Our target is the bacterial small ribosomal subunit protein bS18, with this sequence: MRLRPGAQRKPSYLEEHRIDYIDYKDVKLLQRFLTPQGKILPRRLTRLTNIQQRQLTRAVKKARHLAMIPYHTDAEAY

Our starting binder is an antibody Fv, with these heavy-chain and light-chain variable domains: VH: EVQLVESGGGLVQPGGSLRLSCAASGFTFSSYYMNWVRQAPGKGLEWVANISKKGSYTYYVDSVRGRFTISRDNAKNSLYLQMNSLRAEDTAVYYCARERDYSSRGALNVFEYWGQGTLVTVSS VL: DIQMTQSPSTLSASVGDRVTITCRASQSIGTSLAWYQQKPRKAPKLLIYKASTLQSGVPSRFSGSGSGTEFTLTISSLQPDDFATYYCQQEWNIDSTFGGGTKVEIK

A model of the two together, with the target as the first chain:
Amino acid sequence: MRLRPGAQRKPSYLEEHRIDYIDYKDVKLLQRFLTPQGKILPRRLTRLTNIQQRQLTRAVKKARHLAMIPYHTDAEAY
Amino acid sequence: EVQLVESGGGLVQPGGSLRLSCAASGFTFSSYYMNWVRQAPGKGLEWVANISKKGSYTYYVDSVRGRFTISRDNAKNSLYLQMNSLRAEDTAVYYCARERDYSSRGALNVFEYWGQGTLVTVSS
Amino acid sequence: DIQMTQSPSTLSASVGDRVTITCRASQSIGTSLAWYQQKPRKAPKLLIYKASTLQSGVPSRFSGSGSGTEFTLTISSLQPDDFATYYCQQEWNIDSTFGGGTKVEIK
């Protein structure tokens, strides 16, 4: 038997807002998928598909290369 | 000197509409992300909306999504907030805020300069 | 959403006192935190961003510290101009969540 009809999972941000693709120029969208240190969130936390997660990774790396977002940093000492 | 001047506030009934304007001067307007931030009387600050430098990307707090539209006219150095389907909880002073430029190696989502605010009152 | 909790909500102090205001985030935000000062019927003024970086023109008696979930704003020697309400704000994402504010009053 396949998944039961009506079973719900928490939607990703892309699903919730009906976003078709991850644009490297949309800095505020990319930011939602980063840690405060600027690292890309793992898929279990983004709730993206494998394809979307790869798109996210490519978009973030391109944005970093073009200096549109900073590279990630380690946590600051306390 | 950086100046941001909001206008268009007033008294409106629930379900009504208002359009806020923010006139910018003293800086290159098209080089900055712009935001609206509001403050209900006697309450704290709430971010409302963000628009990218060219106007291509917009973001809203959940409570206003679908009712409010942020826009800009870079030729006129002006920021706008079209507010439709207004509710009593939208009563607030609305501030126009210039976001700190990322190229200065600063934080994102930091509001460096603010206008004086314009009051919107939605009364039933 | 990231919830920002400030304490205390109100603080009474005298000129010359060392004042400390605390802000707590519901999840780690690294050092992505700003502090604002607001006087009655005035717009907020940016004091500190990235937890500890002073905005240009802000007196050196203001300082910020902390990372992760716990942050403080300190005024080393309170001046008459410092009686105001202070807000923290997370900078990590676009949602720009603010704390509830801390009113600093004259004792």

The site centres on a helical stretch of the target carrying Val27, Lys28, Leu29, Gln31 and Arg32. Around it lie loops, with Asp23, Lys25 and Asp26 before it, Leu34 through Gln37 after it, and Met68 through Pro70 further along. Numbering is sequential along each chain, so it may differ from standard antibody numbering.

Every structure here is a model, and every outcome is computed from such models rather than measured. Each trial mutates the best design so far, which I call the template, and is compared with it.

In the first trial, light-chain Trp92 to Lys seems, by prediction, to diminish affinity sharply. This CDR-L3 tryptophan lies against the target's Leu34, Thr35 and Pro36, and hydrogen bonds to the backbone of Leu34 and Thr35. With lysine, the model finds no reliable way to dock the antibody. A thin, charged chain is probably a poor substitute for a broad ring on this uncharged loop.

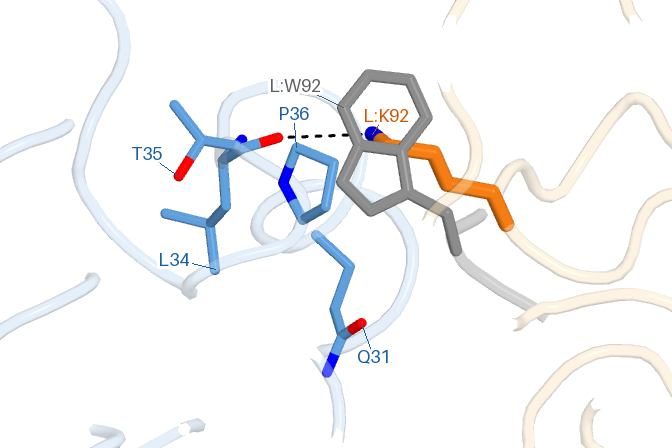
Light-chain Trp92 to Lys beside the target's Gln31, Leu34, Thr35 and Pro36, with the old side chain gray, the new one orange and target residues blue. Throughout, dashed lines are the polar contacts of just the one model drawn; only those that persist from model to model count as bonds in the text.

If light-chain Ile94 to Asp goes ahead, the template is expected to remain by far the better binder. The isoleucine, also in CDR-L3, rests against the target's Lys28, and the aspartate variant has no dependable pose. An acid beside a lysine sounds attractive, but much of a lysine is hydrocarbon, and this position likely needs a nonpolar surface to meet it.

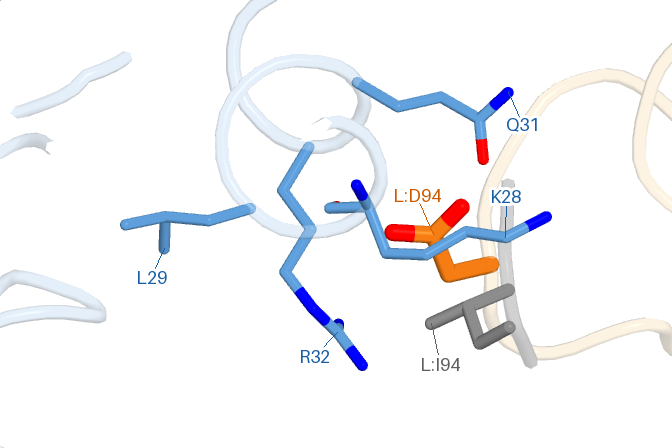
Light-chain Ile94 to Asp, laid onto the template's pose, near the target's Lys28, Leu29, Gln31 and Arg32.

Computed for heavy-chain Tyr59 to Asn, together with light-chain Thr31 to Val: much weaker binding. The tyrosine, in CDR-H2, hydrogen bonds to the target's Asp26 and the backbone of Leu29 while leaning on Lys28. The threonine, in CDR-L1, has no consistent contact. The variant cannot be placed with confidence. I suspect asparagine is too short to do the tyrosine's jobs, though we cannot separate the two mutations.

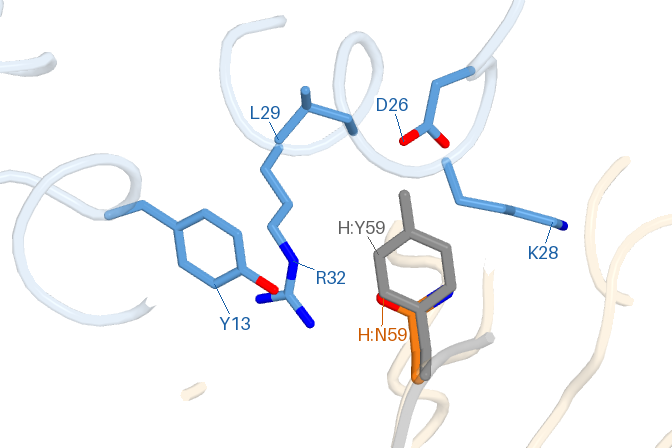
Heavy-chain Tyr59 to Asn, laid onto the template's pose, with the target's Tyr13, Asp26, Lys28, Leu29 and Arg32.

The predicted outcome of light-chain Asp95 to Tyr is a large loss of binding. This CDR-L3 aspartate forms a salt bridge with the target's Arg32. Tyrosine removes the charge and adds bulk, and no trustworthy pose emerges, which suggests that the charge pair helps anchor the antibody.

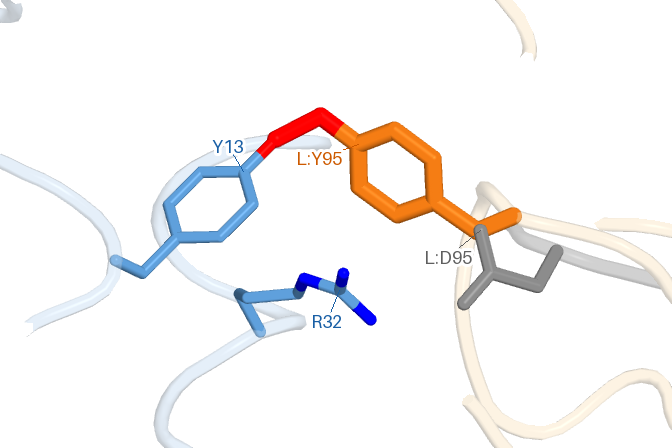
Light-chain Asp95 to Tyr beside the target's Tyr13 and Arg32.

Let's talk about heavy-chain Tyr33 to Ile, paired with light-chain Ser28 to Ile. The pair is predicted to hurt binding badly. The tyrosine, in CDR-H1, packs against the target's Lys28, whereas the serine, in CDR-L1, only grazes Pro36. The variant's placement is uncertain. Losing the tyrosine is the likelier cause, given its closer contact, but this trial alone cannot establish that.

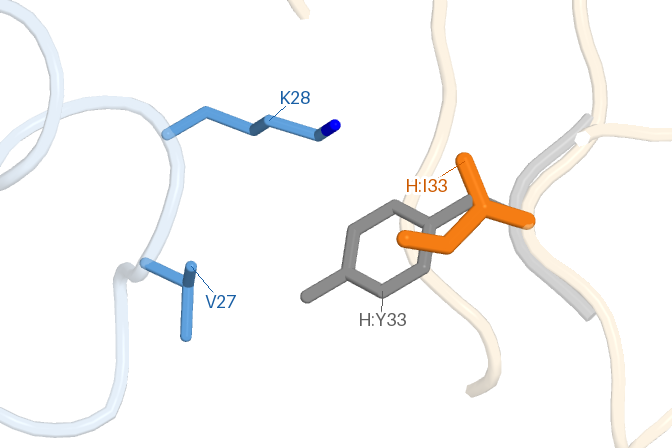
Heavy-chain Tyr33 to Ile, laid onto the template's pose, near the target's Val27 and Lys28.

Heavy-chain Tyr57 to Phe and light-chain Trp92 to Tyr, applied together, yield a tighter binder in the model. In CDR-H2, Phe57 gives up the tyrosine's hydrogen bond to the target's Asp23, but now packs against Asp23 and Lys25 as well as Asp26. Light-chain Tyr92 still covers the target's Leu34, Thr35 and Pro36, keeping the backbone hydrogen bond to Leu34 and losing the one to Thr35. Heavy-chain Tyr59 also gains packing against the target's Asp26 and Leu29.

Both mutations preserve an aromatic ring, and the improved packing may outweigh the lost hydrogen bonds. We cannot say which deserves the credit, and both go into the new template.

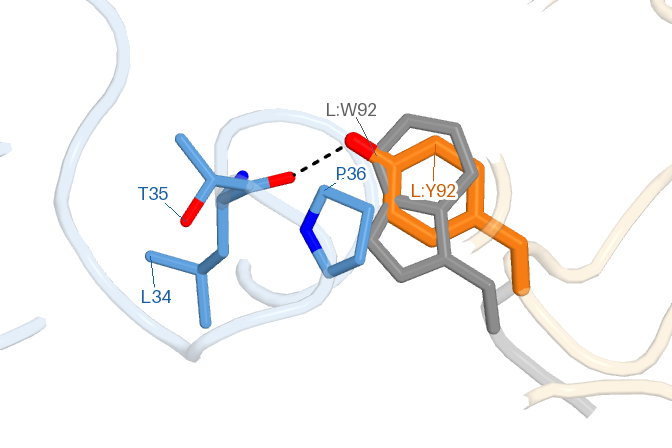
Light-chain Trp92 to Tyr against the target's Leu34, Thr35 and Pro36.

Heavy-chain Tyr59 to Trp, with heavy-chain Arg105 to Lys, seems to cut predicted affinity severely. The arginine, in CDR-H3, has no lasting contact with the target. The tyrosine now packs against the target's Asp26, Lys28 and Leu29, on top of its hydrogen bonds. The variant has no convincing pose. Tryptophan is larger and holds its hydrogen bond donor elsewhere, so it may be unable to reproduce that fit.

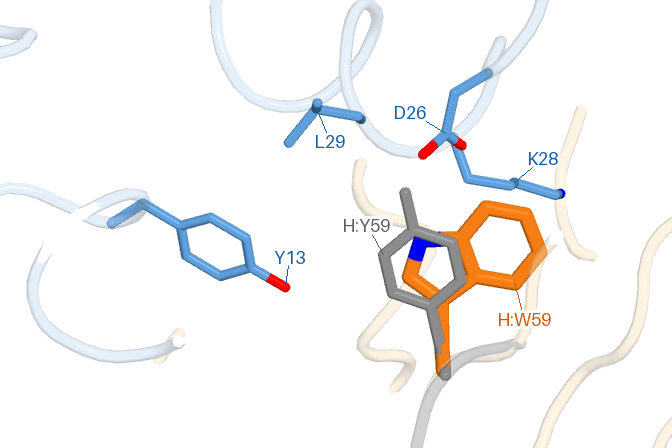
Heavy-chain Tyr59 to Trp, laid onto the template's pose, with the target's Tyr13, Asp26, Lys28 and Leu29.

If we make heavy-chain Tyr59 to Phe along with heavy-chain Ser104 to Thr, the template is predicted to stay well ahead. The serine, in CDR-H3, makes no regular contact. Phenylalanine keeps the ring but lacks the hydroxyl for bonding to the target's Asp26 and Leu29, and again the docking is unreliable. Each replacement of heavy-chain Tyr59 comes with a second mutation, but together they suggest that the ring and its hydroxyl are needed as a unit.

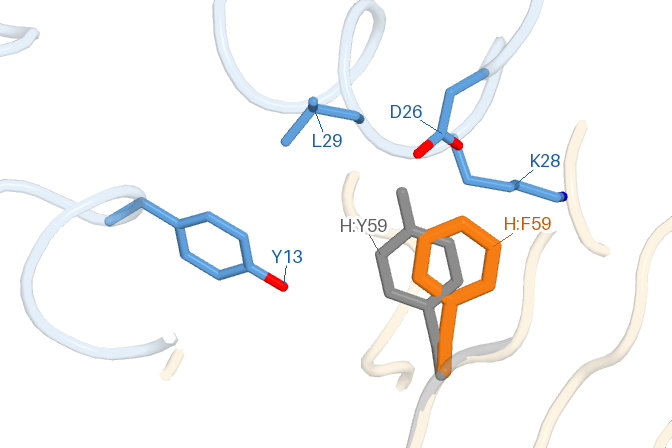
Heavy-chain Tyr59 to Phe, laid onto the template's pose, with the target's Tyr13, Asp26, Lys28 and Leu29.

Computed for light-chain Ser32 to Met plus light-chain Ile94 to Val: tighter binding. In CDR-L1, the serine has no stable contact, while the longer methionine just reaches the target's Gln31 and Pro36. Valine keeps the isoleucine's packing against the target's Lys28, consistent with a nonpolar preference there.

The pose also shifts. Heavy-chain Leu108 now meets the target's Val27, light-chain Tyr92 gains a backbone hydrogen bond with the target's Gln31, and heavy-chain Tyr59 stops packing against the target's Leu29. The gain may come from this resettling as much as from either side chain. Both mutations join the template.

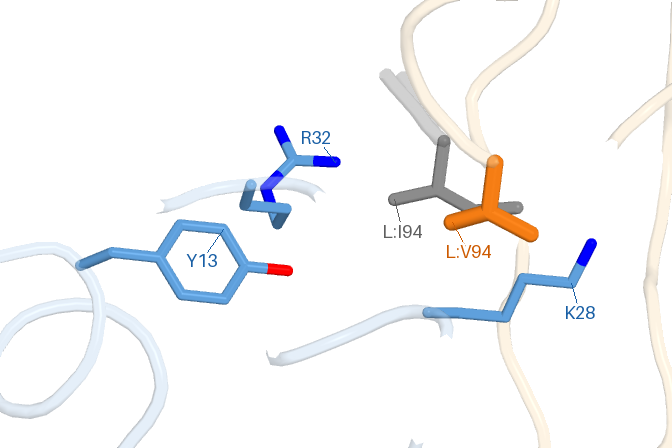
Light-chain Ile94 to Val with the target's Tyr13, Lys28 and Arg32.

The outcome of light-chain Glu91 to Gln with light-chain Asp95 to Arg is a steep loss of predicted binding. Position 91, in CDR-L3, only brushes the target's Gln31, before and after. At position 95, the salt bridge gives way to an arginine pressed against the target's Arg32, positive beside positive. Repulsion is a plausible explanation, and it agrees with the tyrosine trial in pointing to an acid here.

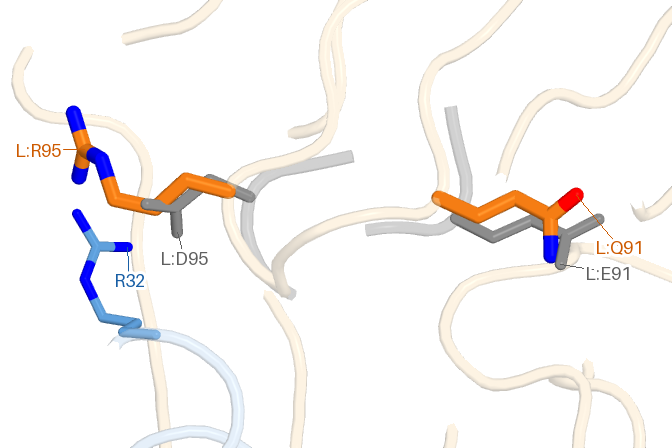
Light-chain Asp95 to Arg and Glu91 to Gln, with the target's Arg32.

Let's talk about heavy-chain Tyr33 to Phe. In the model, it hurts binding greatly. The tyrosine packs against the target's Lys28, and phenylalanine ought to manage that too, yet the variant finds no secure pose. This mutation stands alone, so the hydroxyl appears to matter, and isoleucine lacks it as well. The contacts do not tell us why it matters.

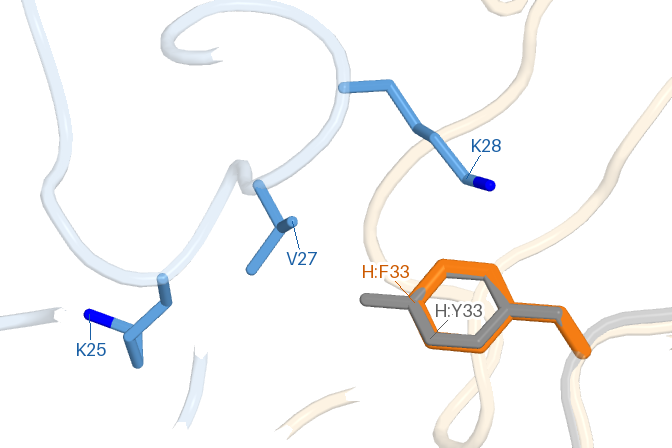
Heavy-chain Tyr33 to Phe, laid onto the template's pose, near the target's Lys25, Val27 and Lys28.

Heavy-chain Phe57 to Ile and heavy-chain Glu99 to Leu, applied to this template, yield a far looser binder by prediction. The phenylalanine spreads across the target's Asp23, Lys25 and Asp26, and the glutamate, in CDR-H3, forms a salt bridge with Lys28. With ring and charge both gone, the model cannot settle on a pose. Either loss could be responsible.

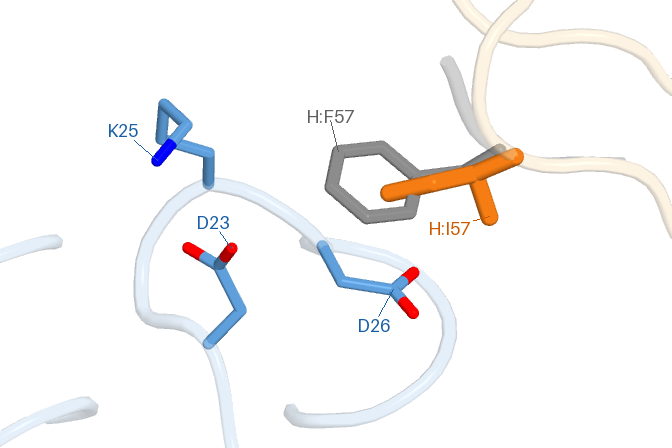
Heavy-chain Phe57 to Ile, laid onto the template's pose, beside the target's Asp23, Lys25 and Asp26.

Light-chain Ser28 to Asp seems to leave predicted affinity about intact. Both side chains make only glancing contact with the target's Pro36, so the new charge probably sits in solvent at the rim. We keep the template as it is.

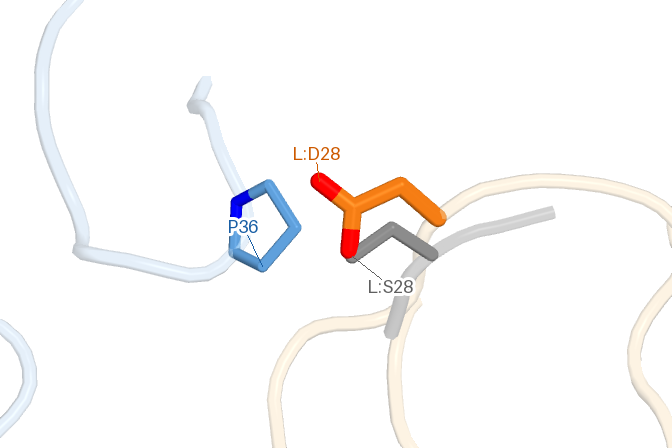
Light-chain Ser28 to Asp near the target's Pro36.

If light-chain Asn93 to Phe goes ahead, the template is expected to be outperformed. This CDR-L3 asparagine hardly reaches the target's Gln31 and Arg32, while phenylalanine packs against both. Aromatic faces sit well against such flat amide and guanidinium groups.

Light-chain Tyr92 now packs against the target's Gln31 too, although that glutamine loses its hydrogen bonds with Tyr92 and with heavy-chain Asn109. Heavy-chain Leu108 also leaves the target's Val27. The added packing apparently more than compensates, and the phenylalanine enters the template.

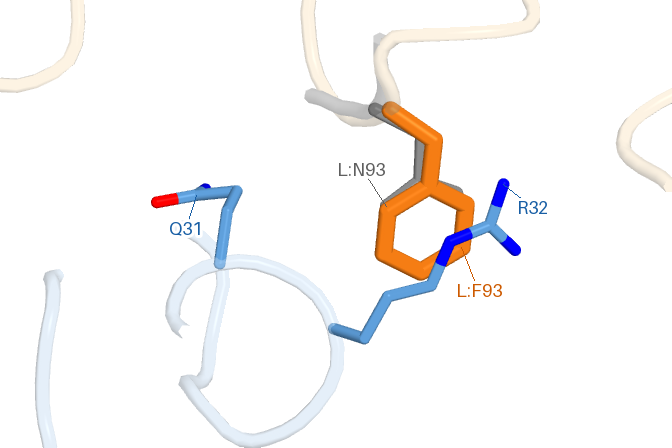
Light-chain Asn93 to Phe against the target's Gln31 and Arg32.

Computed for light-chain Thr31 to Leu: essentially unaltered binding. Neither side chain engages the target consistently, so the extra hydrocarbon presumably has nothing to cover. The template keeps its threonine.

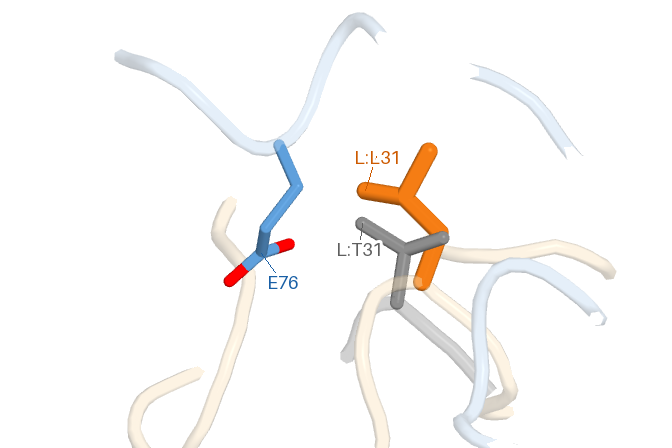
Light-chain Thr31 to Leu, shown with the target's Glu76.

The best design overall therefore carries heavy-chain Tyr57 to Phe, and light-chain Ser32 to Met, Trp92 to Tyr, Asn93 to Phe and Ile94 to Val. It is predicted to bind far better than the starting antibody, with a confidently modelled interface.

Here is its sequence: VH: EVQLVESGGGLVQPGGSLRLSCAASGFTFSSYYMNWVRQAPGKGLEWVANISKKGSFTYYVDSVRGRFTISRDNAKNSLYLQMNSLRAEDTAVYYCARERDYSSRGALNVFEYWGQGTLVTVSS VL: DIQMTQSPSTLSASVGDRVTITCRASQSIGTMLAWYQQKPRKAPKLLIYKASTLQSGVPSRFSGSGSGTEFTLTISSLQPDDFATYYCQQEYFVDSTFGGGTKVEIK

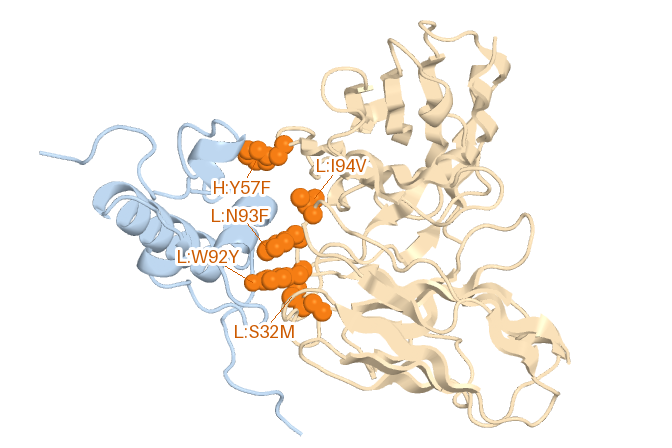
The whole final complex, with the target pale blue, the binder pale orange and side chains that differ from the start as orange spheres.

So what does this target want? The predictions favor a binder that surrounds its Lys28. Heavy-chain Glu99 supplies an opposite charge and heavy-chain Asn109 a hydrogen bond, while heavy-chain Tyr33, Tyr59 and Leu108 and light-chain Val94 pack around it. Both those tyrosines appear to need their hydroxyls, with heavy-chain Tyr59 bonding to the target's Asp26 and the backbone of Leu29.

For the target's Arg32, the models favor an acid at light-chain 95, with a phenylalanine at light-chain 93 covering both Arg32 and Gln31. The flanking loops suit aromatic rings: heavy-chain Phe57 on the target's Asp23 through Asp26, and light-chain Tyr92 on its Leu34 through Pro36, where light-chain Met32 adds packing. Heavy-chain Tyr102, untested here, covers the target's Ile69 and Pro70.

The predictions argue against lysine at light-chain 92, aspartate at light-chain 94, giving up either salt bridge, or replacing heavy-chain Tyr33 or Tyr59, even with phenylalanine. Light-chain 28 and 31 tolerate the mutations tried alone there, but gain nothing from them. The favored approach is to preserve the charge pairs and those tyrosines, then extend the packing around them.